# Designing a minibinder against a DUF433 protein

The target is a DUF433 domain-containing protein from a Planctomycetales bacterium.

Target sequence: MIFANPTLSVPLTTDDSGVVRIANTRIPLEAVVELFQSGETPEQIVEAYPVLHLDDVYAVFTYCLKYPAEIELYLQELASLAAKARSTALAIAKPPLTRAELRRRALNATFSHCQ

Starting minibinder: SVERFIKNFKRYFQIDRDDEELRRLFRKFLEENGGDKSYPLHPKFPPDSVTRLRALNEFRQFIVKVLSQ

In silico complex, binder last:
Amino acid sequence: MIFANPTLSVPLTTDDSGVVRIANTRIPLEAVVELFQSGETPEQIVEAYPVLHLDDVYAVFTYCLKYPAEIELYLQELASLAAKARSTALAIAKPPLTRAELRRRALNATFSHCQ
Amino acid sequence: SVERFIKNFKRYFQIDRDDEELRRLFRKFLEENGGDKSYPLHPKFPPDSVTRLRALNEFRQFIVKVLSQ
């Protein structure tokens, strides 16, 4: 018997926002990676997220085992982006500048040139 | 659960919005993402995991989009 398909593709898709997801699902790569790191089996992961195909989860597990440094760098990048997003959201969660606040900023700029 | 996610969402972003409004928005959000078993909101993720934090931020972005229409 000859095996016609000796290689398999890892089922990763990057959406327009730059999010890496599993195949055509909304499940991001880090969800499967973090469950893998916590000791979940591919079967347990598919039980939790039935939209995932079992072979796709096993392919991601294989990638994690083969390229652990690349996966760790990716998780570190995501943690950094999450921290930045939280900081930006906290900064813009303040009420919009009121008319009085905008006027005060204009007056302060004028005062810095007075004298 | 939906209630736990909303509690974590309000705490993480320091948001003071009505819980009923957030529940309604969250169910809409899930519908656009294929339902609760198609989106990674399962309680198995630690509170500070990158998976959890992405979910919180994606819901925030969804709210901004909906409220800006």
């Amino acid at each position: 018997m000859i095996f016609a398909n000796p290689t398999l593709s890892v089922p990763l898709t990057t959406d327009d926002s730059g999010v890496v997801r599993i195949a055509n699902t909304r499940i991001p790569l880090e969800a499967v990676v973090e469950l893998f790191q916590s000791g979940e089996t591919p079967e347990q992961i598919v039980e939790a997220y039935p939209v995932l195909h079992l072979d796709d989860v096993y392919a991601v597990f294989t990638y994690c085992l083969k390229y652990p440094a690349e996966i760790e760098l990716y998780l570190q990048e995501l943690a950094s982006l999450a921290a930045k997003a939280r900081s930006t959201a906290l900064a813009i969660a303040k009420p919009p500048l009121t008319r009085a606040e905008l006027r005060r900023r204009a007056l302060n700029a004028t005062f810095s040139h007075c004298q | 659960s939906v209630e736990r996610f909303i509690k974590n969402f309000k705490r993480y972003f320091q948001i003071d919005r009505d819980d009923e409004e957030l529940r309604r928005l969250f169910r809409k959000f899930l519908e656009e993402n294929g339902g609760d078993k198609s989106y990674p909101l399962h309680p198995k993720f630690p509170p500070d995991s990158v998976t959890r934090l992405r979910a919180l931020n994606e819901f925030r972005q969804f709210i901004v989009k909906v409220l800006s229409q």

The target site is largely helical. It includes a stretch carrying E30, A31, E34 and L35, an alanine-rich surface from L78 to L90, strand residues V19 and R21, and loop residues R26, P28, E40 and Y49.

All structures and binding changes here are computed, not measured. Each design mutates the baseline, the best binder so far, and is compared with it.

## 1. Q14N, S49E and E58R

Predicted binding is greatly reduced, and no reliable pose emerges. In the baseline, binder Q14 rests on target L90, S49 grazes target E34, and E58 forms a salt bridge with target R21. The new glutamate and arginine would each face a like charge, which may explain the loss.

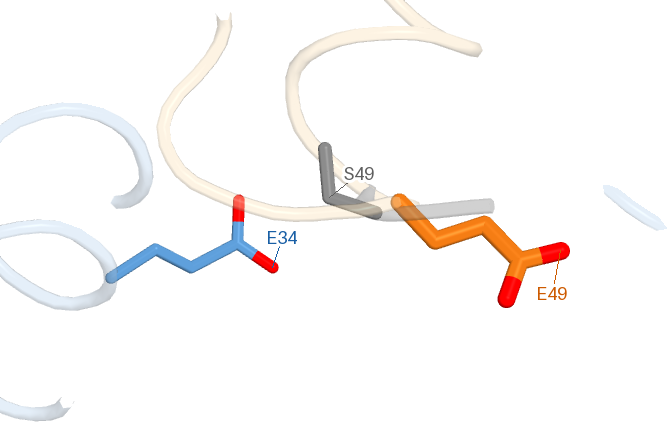
S49E beside target E34, overlaid on the baseline pose, with the old side chain gray, the new one orange and target residues blue. The close-ups each come from a single predicted structure, whose polar contacts are dashed; the discussion ignores those that don't recur across predictions.

## 2. S49K, R54F and E58K

This is a much poorer predicted binder, with no dependable placement. Binder R54 normally lies across target V19 and P28 and pairs with E30. Phenylalanine cannot make that salt bridge, and K58 would confront target R21. Any attraction between K49 and target E34 appears insufficient to compensate.

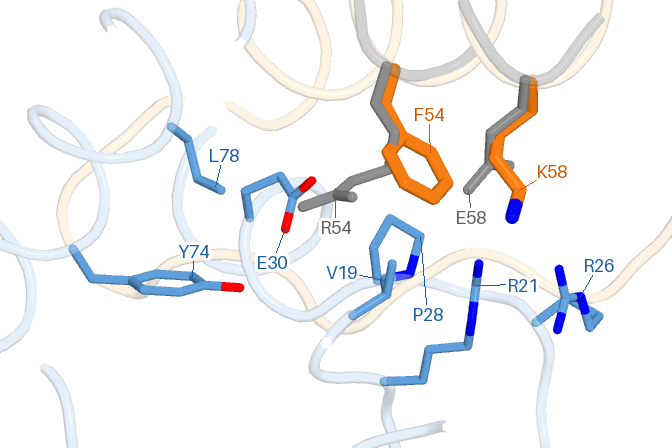
R54F and E58K on the baseline pose, near target V19, R21, P28 and E30.

## 3. F13L and R54E

The modelled interface deteriorates sharply, leaving the pose uncertain. L13 shrinks the binder side chain that covers target A89, while E54 puts a negative charge beside target E30. Repulsion is a plausible cause, although the mutations are not tested separately.

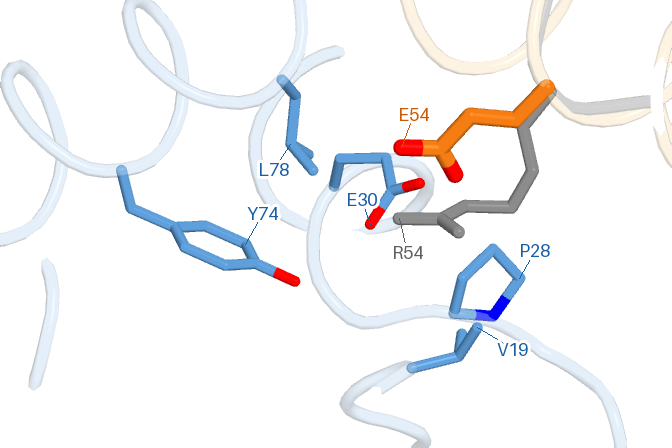
R54E on the baseline pose, near target V19, P28 and E30.

## 4. F13M, P40D and F45Y

Predicted affinity decreases steeply, and the binder cannot be placed with confidence. All three original residues make nonpolar contacts: F13 with target A89, P40 with P28, A31 and Y49, and F45 with A31 and L35. Burying a carboxylate or hydroxyl against these surfaces could be costly.

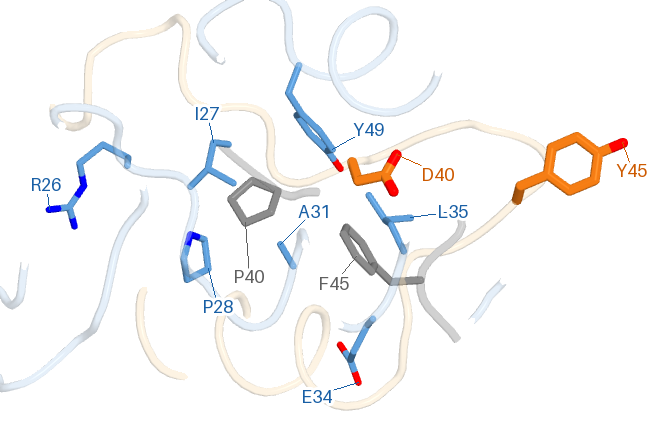
F45Y and P40D on the baseline pose, near target P28, A31, L35 and Y49.

## 5. Y12L, T51V and L53F

The combination is computed to be unfavorable, and its pose is unreliable. Binder T51 hydrogen-bonds to target E34 and the backbone of E30 and A31. Valine has a similar shape but no hydroxyl for such bonding. The design also removes the ring of Y12 from target R86 and enlarges the side chain facing A82.

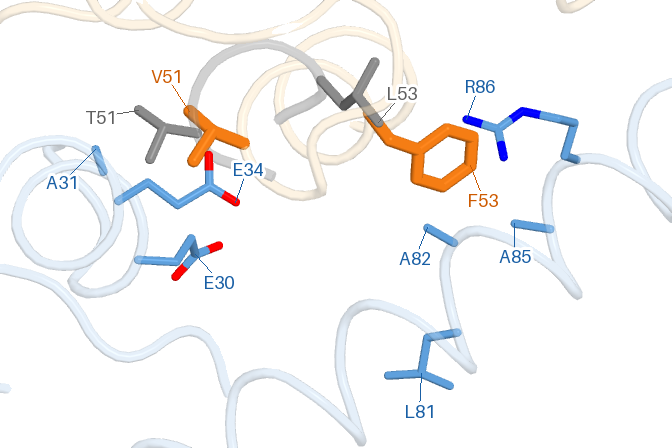
T51V and L53F near target E30, A31, E34 and A82.

## 6. Q14F and K44D

Predicted binding is strongly reduced, with no trustworthy pose. Binder K44 lies along target L35 and forms a salt bridge with E40, which aspartate would probably repel. Phenylalanine at 14 might suit target L90, but its own effect cannot be separated.

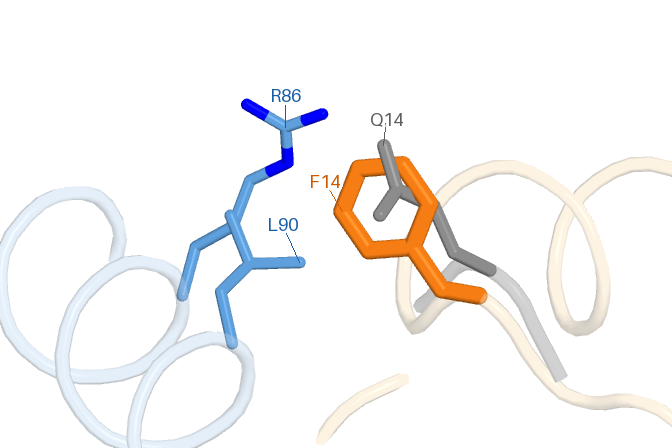
Q14F on the baseline pose, near target R86 and L90.

## 7. Y39R and E58L

The result is a far poorer predicted binder without a settled pose. Binder Y39 only brushes target R26, I27 and Y49, and arginine here would bring positive charge toward R26. Leucine at 58 gives up the salt bridge with target R21.

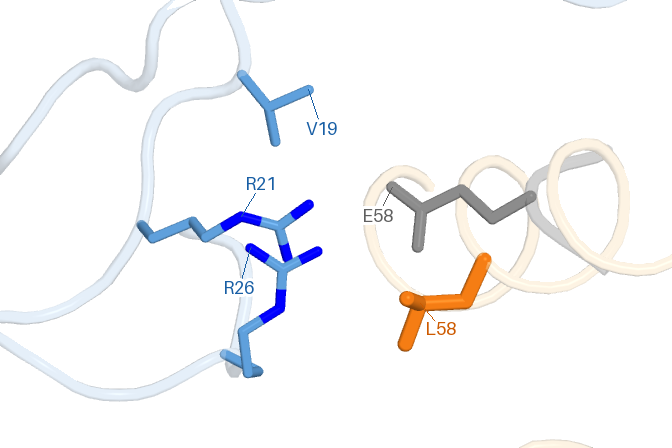
E58L on the baseline pose, near target V19, R21 and R26.

## 8. Y12I and E58W

Predicted affinity decreases greatly, and placement is again uncertain. Isoleucine lacks the flat face that binder Y12 can offer target R86, and tryptophan cannot balance the charge of target R21. Position 58 may need its acid, though it has only changed alongside other residues.

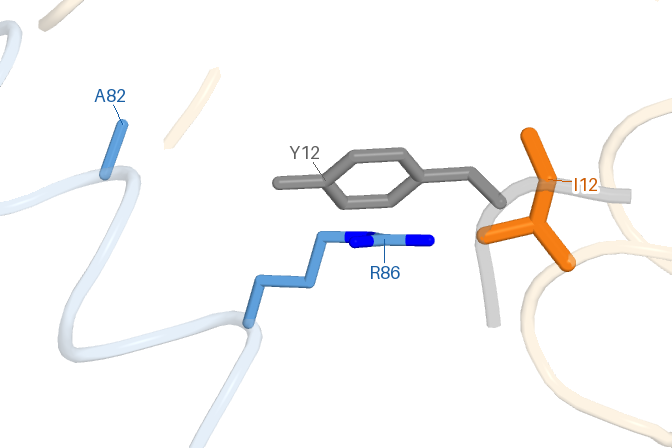
Y12I on the baseline pose, near target A82 and R86.

## 9. P40Y, K44N and V50N

The modelled interface deteriorates and yields no convincing pose. Binder V50 nestles against target E30, E34, L78 and A79, where a polar amide may fit poorly. N44 also forfeits the charge pairing with target E40, and Y40 adds bulk beside target P28 and A31.

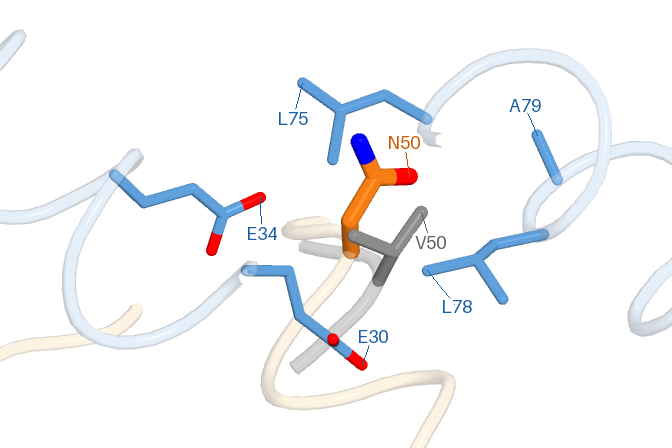
V50N near target E30, E34, L78 and A79.

## 10. Y12R, S38N and V50Q

These mutations are computed to be highly unfavorable, with the pose unresolved. Binder R12 would meet another positive charge in target R86, and Q50 again offers an amide to L78 and A79. N38 enlarges the serine that touches target V51. Any of these could contribute.

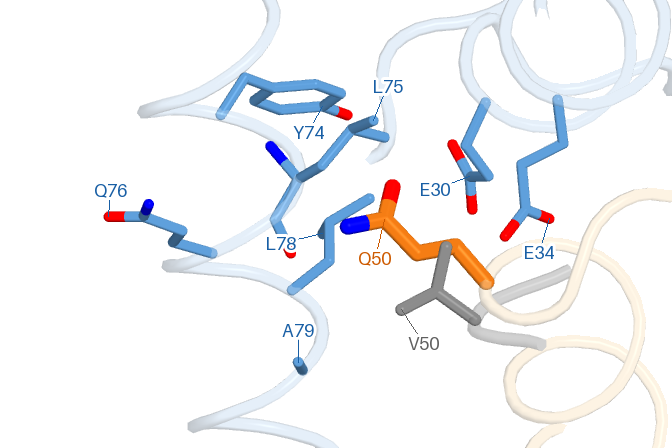
V50Q on the baseline pose, near target E30, E34, L78 and A79.

## 11. K37A and S38T

Predicted binding is greatly improved, and this design becomes the baseline. Previously, binder K37 skimmed target residues 48–51 and S38 touched V51. Neither replacement keeps a steady target contact.

Instead, the pose shifts. Binder Y39 settles against target I27 and P28 and gains a backbone hydrogen bond to Y49. Binder P40 leaves P28 and Y49, and V50 stops packing against E34. The benefit is therefore probably indirect, perhaps from reseating the short helix that carries Y39.

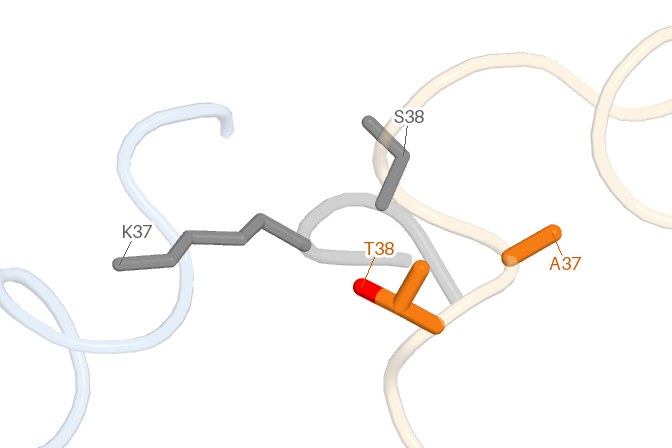
K37A and S38T, with the old binder laid onto the new pose and no target residue close enough to draw.

## 12. F13L, D36E and V50L

Predicted affinity decreases substantially. Binder E36 preserves the aspartate's contacts with target R26 and V51 and adds T25. L50 keeps its backbone hydrogen bond to target E34 but trades E30 for L75.

As the pose shifts, L13 loses the phenylalanine's hold on target R86 and A89, binder Y12 leaves R86, and R60 leaves A89. The longer side chains at 36 and 50 may displace the binder, showing how conservative mutations could disturb distant contacts.

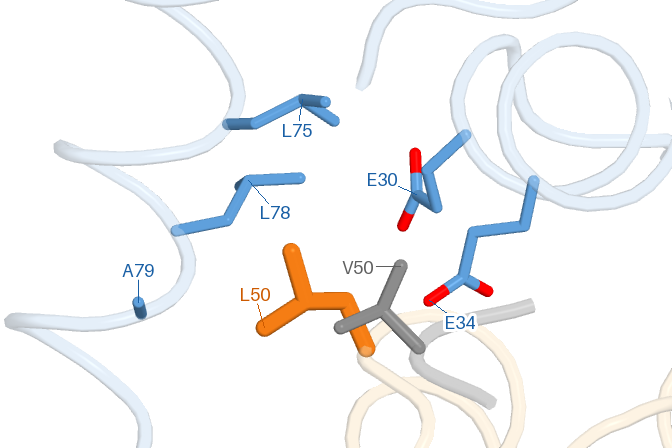
V50L near target E30, E34, L75, L78 and A79.

## 13. Y12D and R54Q

This pair gives a much poorer predicted binder, with no credible pose. Binder Y12 now hydrogen-bonds to the backbone of target A82 as well as engaging R86, and aspartate is probably too short to do both. Q54 is polar but cannot form a salt bridge with target E30.

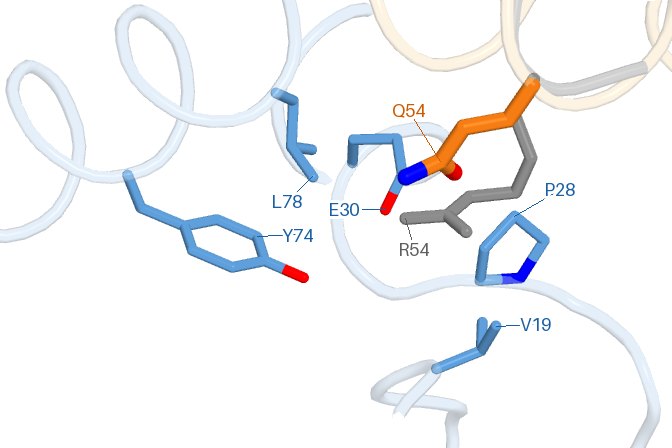
R54Q on the baseline pose, near target V19, P28 and E30.

## 14. E31D, Y39D and V50L

The modelled interface deteriorates severely and the pose becomes indeterminate. Binder E31 has no lasting target contact, but Y39 covers target I27, P28 and Y49, a surface ill suited to a small, charged aspartate. L50 may again crowd the site by target L78.

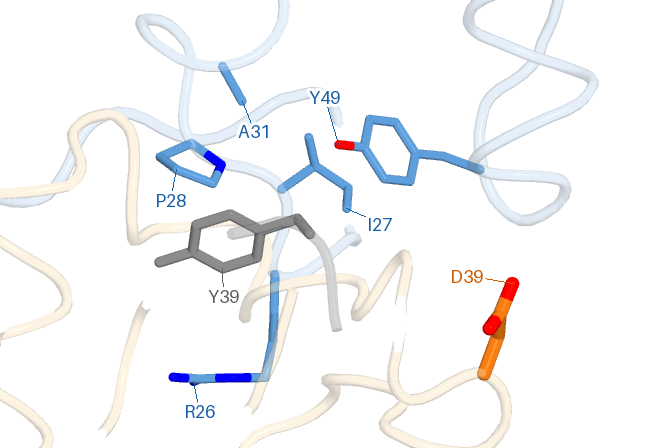
Y39D on the baseline pose, near target I27, P28 and Y49.

## 15. N8D, L56M and R60F

Predicted affinity increases, and all three mutations are carried forward. Binder positions 8 and 56 make no steady target contact before or after. F60 keeps the arginine's contact with target A89 and extends to A93, while binder R54 stops packing against P28. A ring covering exposed alanine methyl groups is a likely source of the gain, though the other mutations could act through the fold.

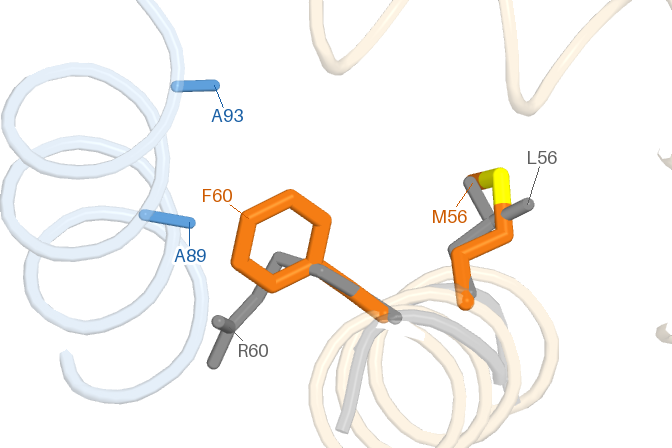
R60F and L56M, shown with target A89 and A93.

## 16. Y12W, F13L and G35D

The modelled interface improves, making this the new baseline. Binder W12 loses the tyrosine's hydrogen bond to target A82, but keeps its packing and backbone hydrogen bond with R86 and reaches A89. L13 moves from R86 toward A93 while retaining A89. Position 35 remains without steady contact, and binder S49 loses a hydrogen bond to target E34.

F13L also appears in two unfavorable designs, so its value may depend on neighbors such as W12 and F60.

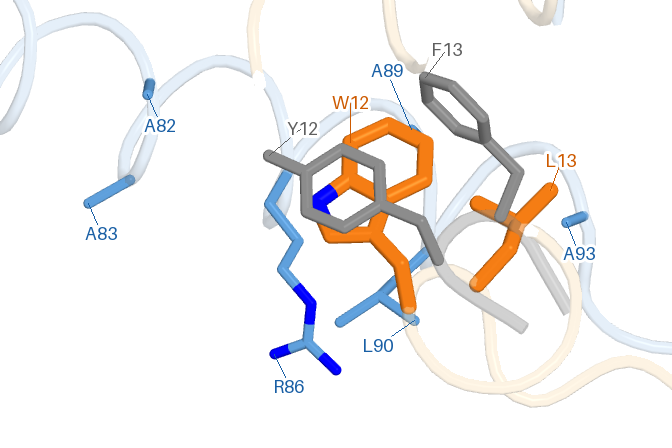
Y12W and F13L near target A82, R86, A89 and A93.

## What the predictions favor

Design 16 is the best overall, a far better predicted binder than the start, with a confidently modelled interface. It carries N8D, Y12W, F13L, G35D, K37A, S38T, L56M and R60F.

Final sequence: SVERFIKDFKRWLQIDRDDEELRRLFRKFLEENGDDATYPLHPKFPPDSVTRLRAMNEFFQFIVKVLSQ

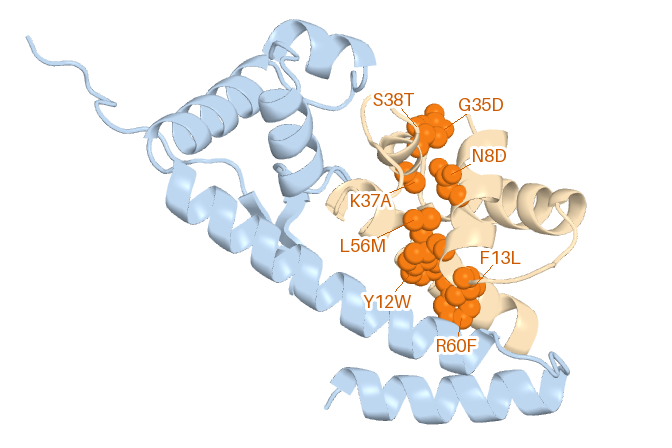
The final complex, with the target pale blue, the binder pale orange and the mutated side chains as orange spheres.

The predictions favor nonpolar cover for the target's alanine-rich helix: a large aromatic at binder position 12 against R86 and A89, with L13 and F60 over A89 and A93. Binder Y39 supplies a ring for target I27, P28 and Y49, and F45 does so for A31 and L35. The binder's V64 and L67 extend the packing to target A106 and L102.

Around target E34, the predictions favor a compact valine at binder position 50 and a hydrogen-bonding threonine at 51. Charges are best kept complementary: binder K44 with target E40, R54 with E30, and E58 with R21 and R26.

Because mutations come in groups, these preferences remain inferences. They argue against neutralizing or reversing those charges, placing polar or larger residues at 50, and stripping the rings from 12 or 39.